Nanobody design against a bacterial GRAM domain-containing protein

The target, a GRAM domain-containing protein: MLDGIIKSSPATVQDGVAKADGKLSLTDSEVAFFPFNDQFGLGPYRFQRSEIASVVKCLGKGGGIIPITTDAIRITLLNELRYEFIVAEAEEWIAALEEKVN

The starting nanobody: QVQLVESGGGLVQAGGSLRLSCAASGFTSSDYIMAWFRRAPGKEREFVAAINWSSGSTFYTDSVKGRFTISRDHAKNTVSLQMNSLRPEDTAVYYCAATSRRAAVIDEDKYDYWGQGTRVTVSA

Predicted structure:
């Protein structure tokens, strides 16, 4: 369970053709994705915000809770692992993930 | 206040190596990303490599992967860039930079602190 959630929304993680619906959450230090149904083998994913190299918009590839026409975000970590999440209001997620930490 | 000073630039033949160093002072936390950027003559400044000061995780632009290695030394408060197999297109002024921003490692506009740069010339 995450403590101190500052942003959370439904999301669909995509990996090639594979998809899983779940919830994407942001705290001061972490990003976490918890699938609603673990039978798809995608997630849970949890990583430190300080390990994110970039976040950019990308194309959502259809399916899941979020409509096919909704943009996705691609989070690339410093170790080059990549996660793609279909989310509503992708620009707001990107802004939140890029916020400076004191 | 963070201050960054680069050293180690010079003239080297293609295929050679150089090691750049960036001396840092004034860090108040370990939540910084340290990076190298470069500006070739007539071009805009571009990202080269970055390291998370705390974790040591590294990230590289594609054109330098396998040739350049970024490292940090907590005891000396330095970040280094080992540049091997140098090519004439690596000729540039190299800048050390630091940011406390998240998720913006390659974006030069998100870096708060910059060194003055050190010149690297790679001759054919």
């Amino acid at each position: 369970m995450l403590d101190g959630i500052i942003k959370s929304s439904p999301a669909t993680v995509q990996d090639g053709v594979a998809k899983a619906d779940g919830k994407l959450s942001l705290t001061d230090s972490e990003v976490a994705f918890f699938p609603f149904n673990d039978q798809f083998g995608l997630g849970p994913y949890r990583f430190q915000r300080s390990e994110i190299a970039s976040v950019v918009k990308c194309l959502g590839k259809g399916g899941g809770i979020i409509p096919i026409t909704t943009d996705a975000i691609r989070i690339t970590l410093l170790n080059e692992l990549r996660y793609e999440f279909i989310v509503a209001e992708a620009e707001e997620w990107i802004a939140a993930l890029e916020e400076k930490v004191n | 206040q963070v201050q960054l000073v680069e050293s180690g630039g010079g003239l080297v033949q293609a295929g050679g190596s150089l090691r750049l160093s960036c001396a840092a002072s004034g860090f108040t936390s370990s939540d910084y990303i340290m990076a190298w950027f470069r500006r070739a003559p007539g071009k805009e400044r571009e990202f080269v490599a970055a390291i998370n000061w705390s974790s040591g995780s590294t990230f590289y632009t594609d054109s330098v992967k396998g040739r350049f290695t970024i490292s940090r030394d907590h005891a000396k408060n330095t970040v280094s860039l080992q540049m091997n197999s140098l090519r004439p297109e690596d000729t540039a002024v190299y800048y050390c930079a630091a940011t406390s921003r998240r998720a913006a490692v390659i974006d030069e506009d998100k870096y708060d602190y910059w060194g003055q740069g050190t010149r690297v010339t790679v001759s054919a």

The target site comprises helical residues Arg49, Ser50, Glu51, Leu97 and Glu98, strand residues Ala53, Ser54, Val55, Leu77 and Glu80, and loop residues Ile52, Leu78 and Glu99 through Asn102. Numbering is sequential along each chain, and edits always refer to the binder.

All structures here are computed, so every effect on binding is a prediction rather than a measurement. Each variant is built on the parent sequence, meaning the best design so far. Initially that is the starting nanobody, which has no reliable placement on the target.

1. The predicted effect of valine in place of Thr58, histidine in place of Arg101 and leucine in place of Ala103 is detrimental. CDR2 loses a hydroxyl, while CDR3 loses positive charge and gains hydrophobic bulk. Neither design docks convincingly, so contacts cannot explain the result, and the edits are dropped.

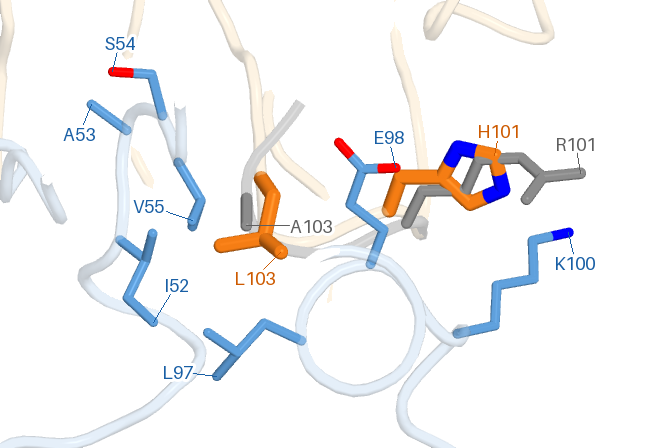
Leucine in place of Ala103 and histidine in place of Arg101, with old side chains gray, new ones orange, and target residues including Ile52, Glu98 and Lys100 blue. In every panel, a dashed line is a polar contact in that particular model; the text follows the consensus of the predictions, so the two can differ.

2. With glycine in place of Ser100 and arginine in place of Asp112, modelled binding drops. Glycine allows CDR3 more backbone freedom, and arginine reverses a negative charge. Either could matter, but the pose is too uncertain to tell.

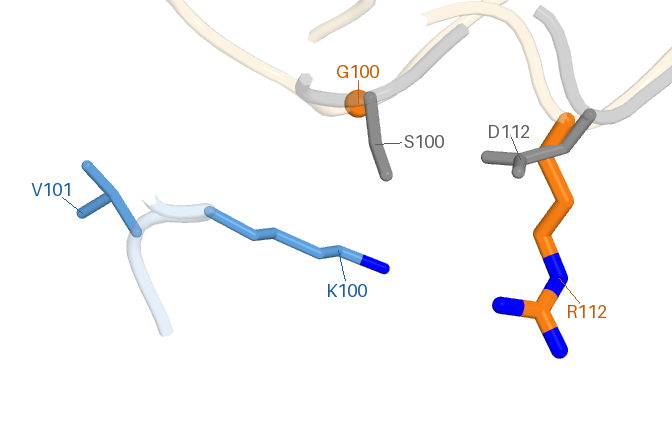
Glycine in place of Ser100 and arginine in place of Asp112, with target Lys100 and Val101.

3. Relative to the parent sequence, a variant with histidine in place of Ser55 and valine in place of Ala103 is predicted to bind worse. Both edits enlarge small loop residues, though no dependable structure shows whether crowding is responsible.

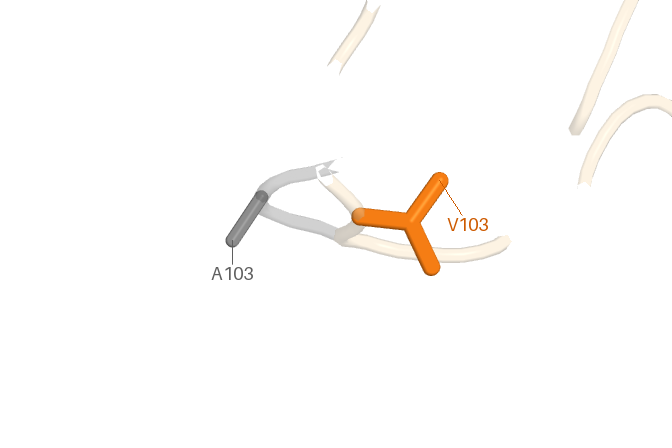
Valine in place of Ala103, with the parent overlaid on the variant's pose and no target residue close enough to draw.

4. With glycine in place of Asn52, asparagine in place of Val105 and aspartate in place of Ile106, the binder is expected to underperform the parent sequence. CDR2 loses an amide, and two adjacent hydrophobic CDR3 residues turn polar. The binder's placement stays unresolved.

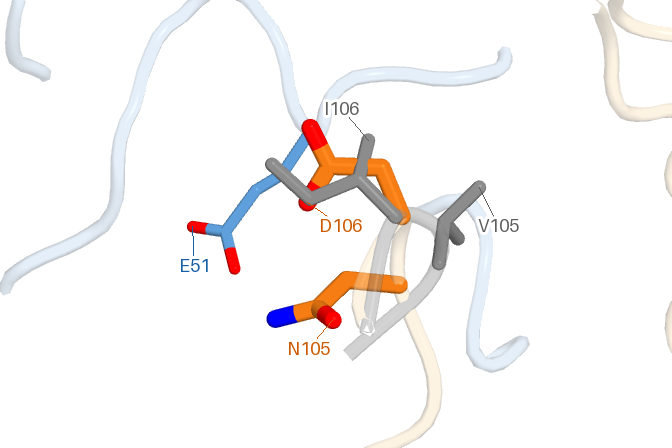
Asparagine in place of Val105 and aspartate in place of Ile106, with target Glu51 and the parent overlaid on the variant's pose.

5. Versus the parent sequence, a variant with aspartate in place of Ser100, tyrosine in place of Arg102 and valine in place of Ala103 has weaker computed binding. CDR3 becomes more negative by gaining an acid and losing a base, but no trustworthy contacts link this to the outcome.

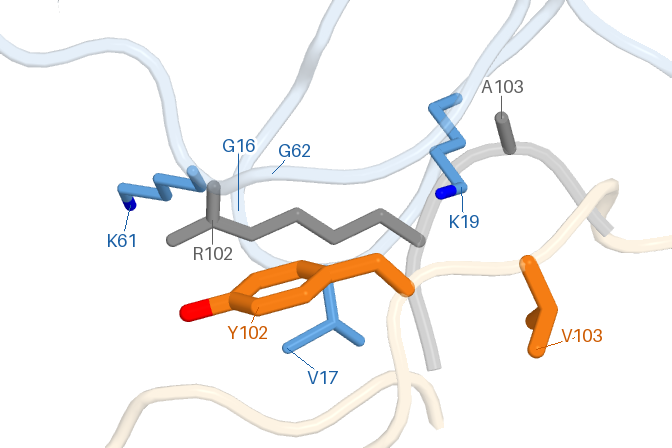
Tyrosine in place of Arg102 and valine in place of Ala103, with the parent overlaid and target residues including Val17, Lys19 and Lys61.

6. For the binder carrying alanine in place of Thr58, valine in place of Ala103 and alanine in place of Val105, predicted association is disfavored relative to the parent sequence. The edits trim CDR2 and effectively move a branched side chain two places along CDR3, without producing a credible pose.

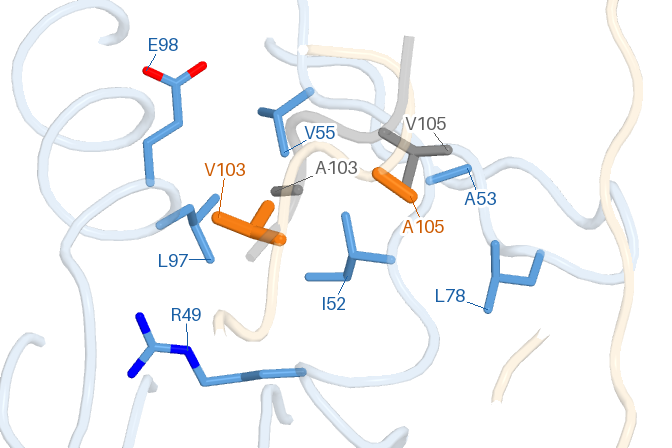
Valine in place of Ala103 and alanine in place of Val105, with target residues including Ile52, Ala53 and Glu98.

7. The modelled effect of glutamine in place of Asn52, asparagine in place of Ser100 and tyrosine in place of Arg102 is detrimental. All three new side chains can form hydrogen bonds, with different reach from the old ones, but their partners cannot be assigned with confidence.

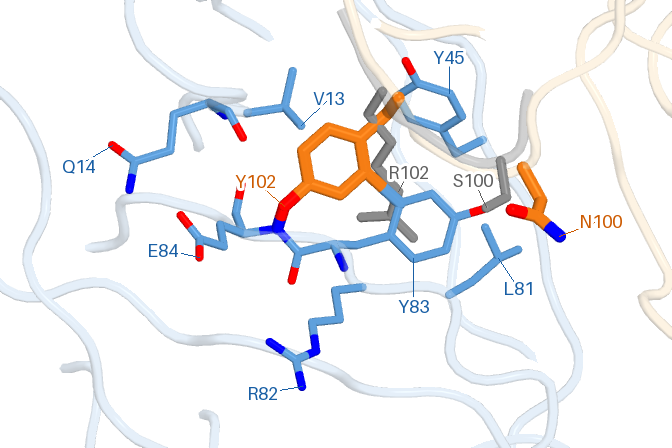
Tyrosine in place of Arg102 and asparagine in place of Ser100, with the parent overlaid and target residues including Tyr45, Arg82 and Tyr83.

8. With histidine in place of Asn52 and tyrosine in place of Phe59, predicted binding falls. Both edits lie in CDR2, where an amide becomes an imidazole and an aromatic ring gains a hydroxyl. The docking is too doubtful to implicate either.

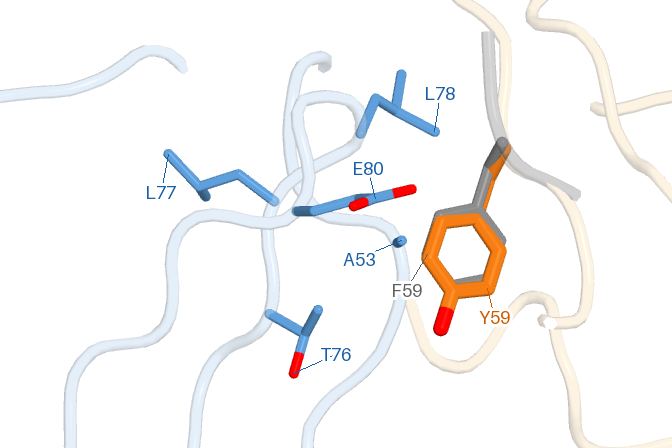
Tyrosine in place of Phe59, with target residues including Ala53, Leu78 and Glu80.

9. Relative to the parent sequence, a variant with histidine in place of Asn52, glutamate in place of Ser100 and leucine in place of Val105 is expected to bind worse. Each side chain grows and CDR3 gains a negative charge, with no settled interface to explain the decline.

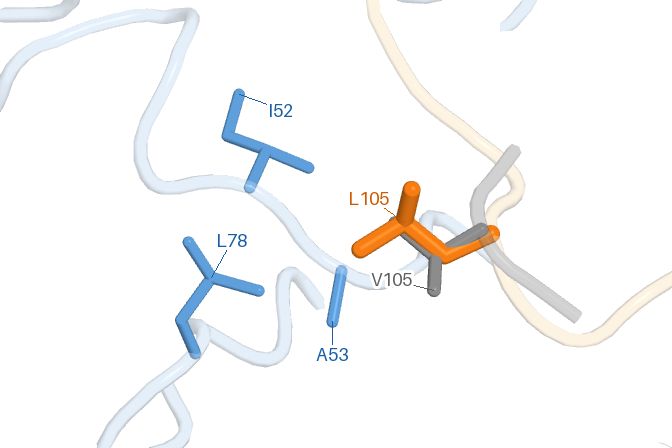
Leucine in place of Val105, with target Ile52, Ala53 and Leu78.

10. With valine in place of Asn52 and threonine in place of Lys110, the binder is predicted to trail the parent sequence. Beta-branched residues replace a CDR2 amide and a flexible CDR3 base. How either loop meets the target remains unclear.

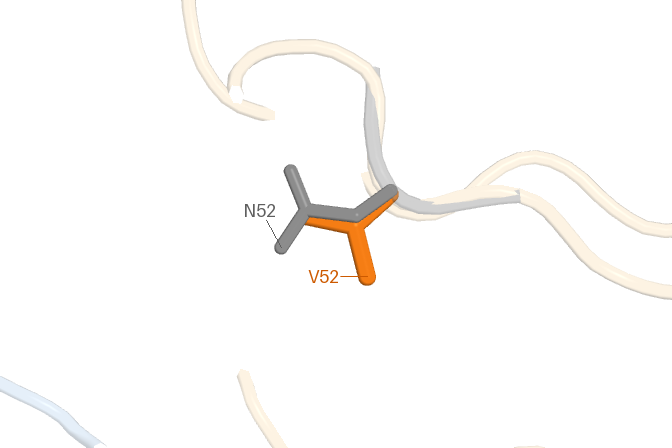
Valine in place of Asn52, with the parent overlaid on the variant's pose and no target residue within drawing range.

11. Versus the parent sequence, a variant with glycine in place of Ser55 and tyrosine in place of Arg102 binds worse in the model, again without a firm pose. Tyrosine at 102 also appears in variants 5 and 7, but always alongside other edits, so its own effect is unknown.

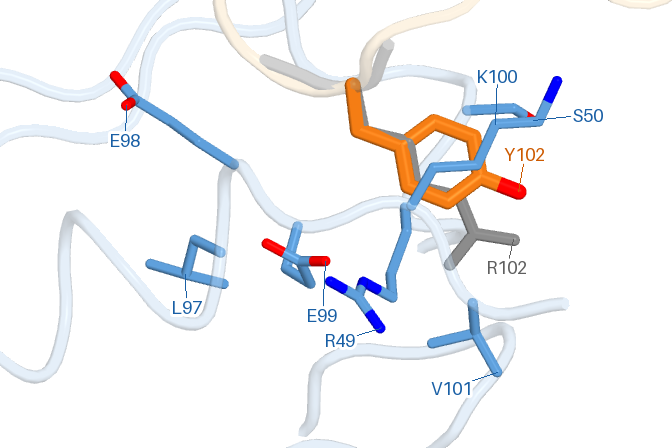
Tyrosine in place of Arg102, with target residues including Arg49, Ser50 and Val101.

12. For the binder carrying glutamate in place of Phe59 and histidine in place of Ala103, computed association is less favorable than for the parent sequence. CDR2 trades an aromatic surface for a charge, and a CDR3 methyl becomes a polar ring. No reliable contacts emerge.

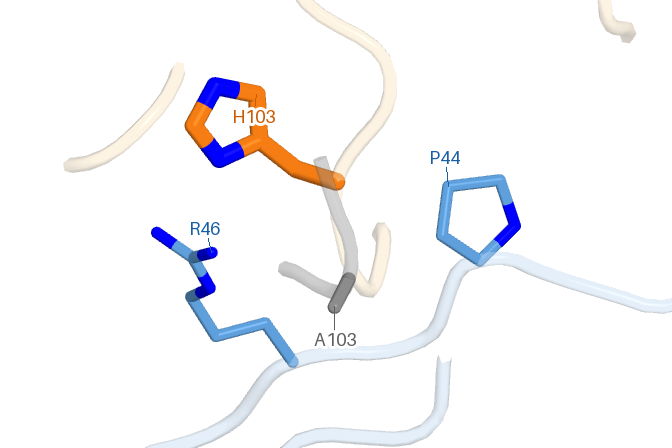
Histidine in place of Ala103, with target Pro44 and Arg46 and the parent overlaid on the variant's pose.

13. The predicted effect of glutamine in place of Ser55 and leucine in place of Ser57 is unfavorable. Two short CDR2 hydroxyl side chains give way to longer ones. Small polar residues may suit this loop, though the uncertain pose cannot confirm that.

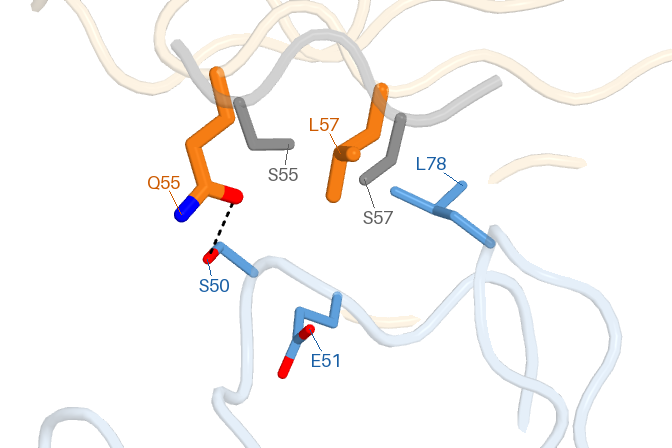
Leucine in place of Ser57 and glutamine in place of Ser55, with target Ser50, Glu51 and Leu78.

14. With tryptophan in place of Arg102 and tyrosine in place of Ala103, modelled binding declines. Large aromatics often anchor interfaces, but they need a complementary surface, and this CDR3 pair yields no convincing fit.

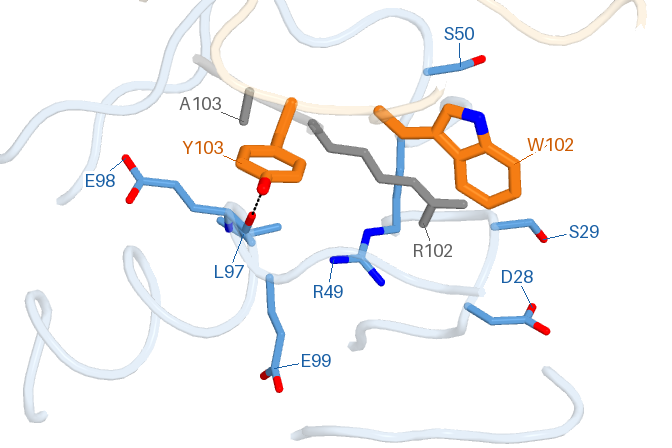
Tryptophan in place of Arg102 and tyrosine in place of Ala103, with target residues including Arg49, Leu97 and Glu98.

15. Relative to the parent sequence, a variant with serine in place of Asn52, threonine in place of Ser100 and alanine in place of Val105 is predicted to bind worse. Two side chains shrink and one gains a methyl, leaving the placement ambiguous. The starting nanobody remains the parent sequence.

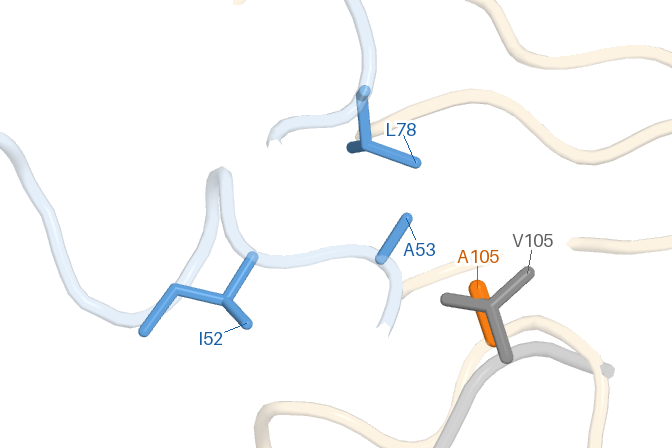
Alanine in place of Val105, with target Ile52, Ala53 and Leu78.

16. With threonine in place of Ser100, tyrosine in place of Arg101 and lysine in place of Asp107, the binder is expected to outbind the parent sequence by a wide margin. A well-defined pose now appears. In CDR3, Thr100 makes a backbone-to-backbone hydrogen bond with target Val101, Tyr101 rests against target Lys100, and Lys107 forms a salt bridge with target Glu98. In this arrangement, the old Arg101 and Asp107 would each face a like charge, so relief of repulsion is a plausible explanation. No edit is tested alone, and threonine at 100 was not enough in variant 15. All three carry forward.

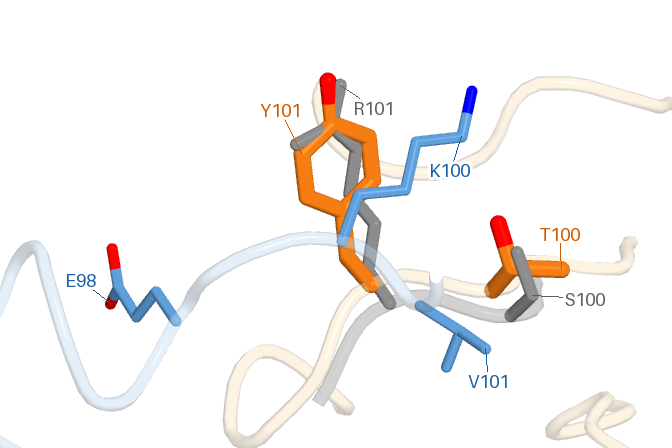
Tyrosine in place of Arg101 and threonine in place of Ser100, with target Glu98, Lys100 and Val101.

17. Versus the new parent sequence, a variant with aspartate in place of Ser57, leucine in place of Phe59 and aspartate in place of Ala103 has far weaker predicted binding. In the parent, Ser57 hydrogen-bonds to target Glu51 and lies against target Leu78. Binder Phe59 covers target Ala53, Leu78 and Glu80, while binder Ala103 nestles against target Ile52 and Glu98. The variant loses the defined pose, perhaps because each aspartate would face a glutamate and leucine cannot reproduce the ring's broad surface. None of these edits is kept.

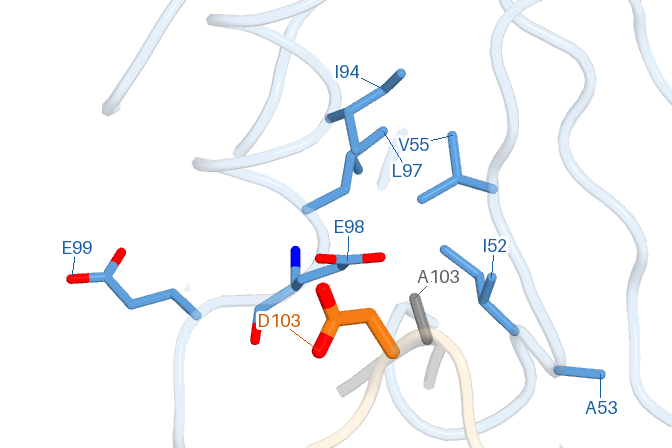
Aspartate in place of Ala103, with the variant overlaid on the parent's pose and target residues including Ile52, Leu97 and Glu98.

18. For the binder carrying glycine in place of Ser55, isoleucine in place of Ala103 and arginine in place of Lys110, modelled association is strongly disfavored relative to the parent sequence. The pose again becomes unreliable. Ser55 had a hydrogen bond to target Glu51, and glycine has no hydroxyl to offer. Isoleucine may be too bulky where alanine met target Ile52 and Glu98. Binder Lys110 only grazed target Glu98 and arginine preserves its charge, making that edit a less obvious suspect. The parent sequence stands.

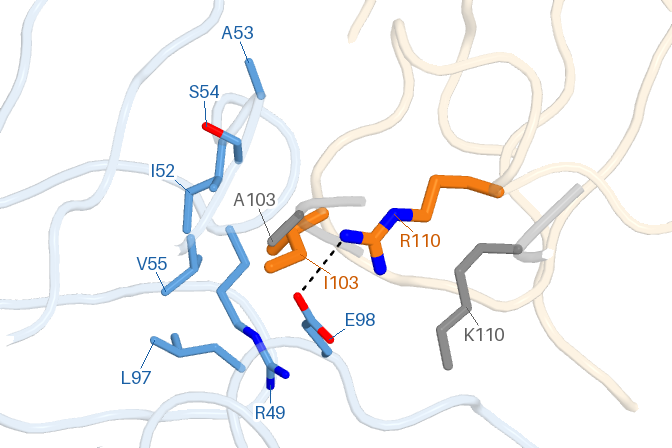
Isoleucine in place of Ala103 and arginine in place of Lys110, with target residues including Ile52, Val55 and Glu98.

19. The predicted effect of alanine in place of Thr58 and threonine in place of Ile106 is favorable. CDR2 position 58 only brushes target Leu78 before and after. In CDR3, Ile106 had marginal contact with target Ala53, and threonine has no persistent target partner. Elsewhere, binder Asp31 loses its packing against target Val101, and a close like-charge approach between binder Arg102 and target Arg49 disappears. Easing that repulsion might help, but contacts at the edited positions do not explain the gain. Both edits are kept.

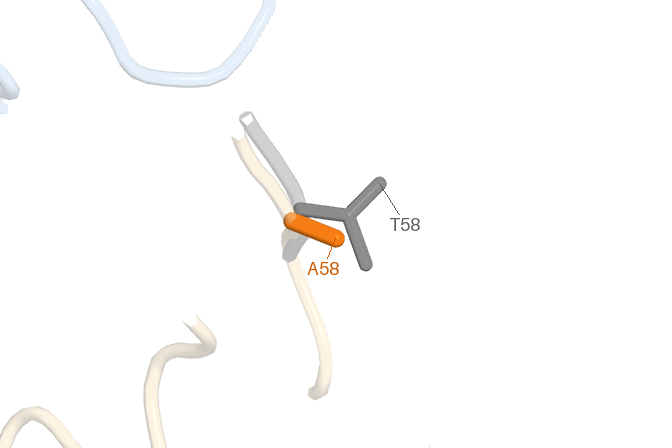
Alanine in place of Thr58, with no target residue near enough to show.

The best design overall is variant 19, which carries Ala58, Thr100, Tyr101, Thr106 and Lys107. It has a confidently modelled interface and is predicted to bind far better than the starting nanobody.

Its sequence: QVQLVESGGGLVQAGGSLRLSCAASGFTSSDYIMAWFRRAPGKEREFVAAINWSSGSAFYTDSVKGRFTISRDHAKNTVSLQMNSLRPEDTAVYYCAATTYRAAVTKEDKYDYWGQGTRVTVSA

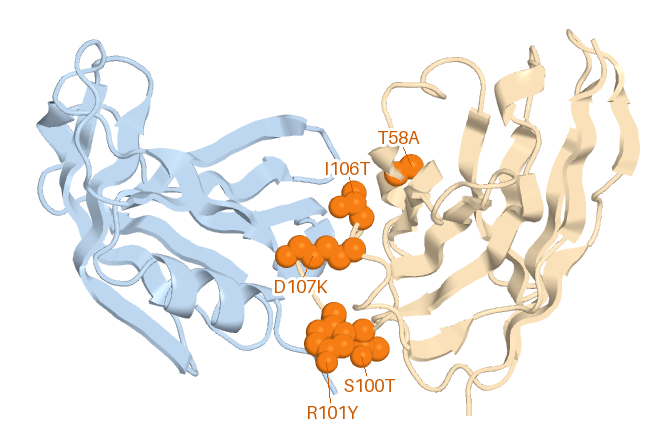
The whole final complex, with the target pale blue, the binder pale orange and side chains that differ from the start as orange spheres.

The predictions favor a CDR3 that combines backbone pairing with complementary charge. Binder Ala104 and Val105 hydrogen-bond through their backbones to the backbone of target Ala53, as binder Thr100 does with target Val101. Around these bonds, binder Lys107 pairs with target Glu98, binder Asp112 with target Lys100, and the binder's framework Lys65 with target Glu80. An uncharged aromatic at binder position 101 lies against target Lys100, binder Arg102 lays its long side chain against target Arg49, Ser50 and Val101, and a small alanine at binder position 103 fits beside target Ile52 and Glu98.

In CDR2, the predictions favor short hydrogen-bonding side chains next to an aromatic one. Binder Asn52, Ser55 and Ser57 converge on target Glu51, with Asn52 also bonding to target Ser50, while binder Phe59 covers the patch around target Leu78. Binder positions 58 and 106 contribute little direct contact and accept smaller residues.

The predictions argue against acids facing target Glu51 or Glu98, against disturbing the CDR2 hydrogen-bond cluster or Phe59, and against enlarging binder Ala103. Every variant combines several edits, so these preferences for individual positions remain inferences.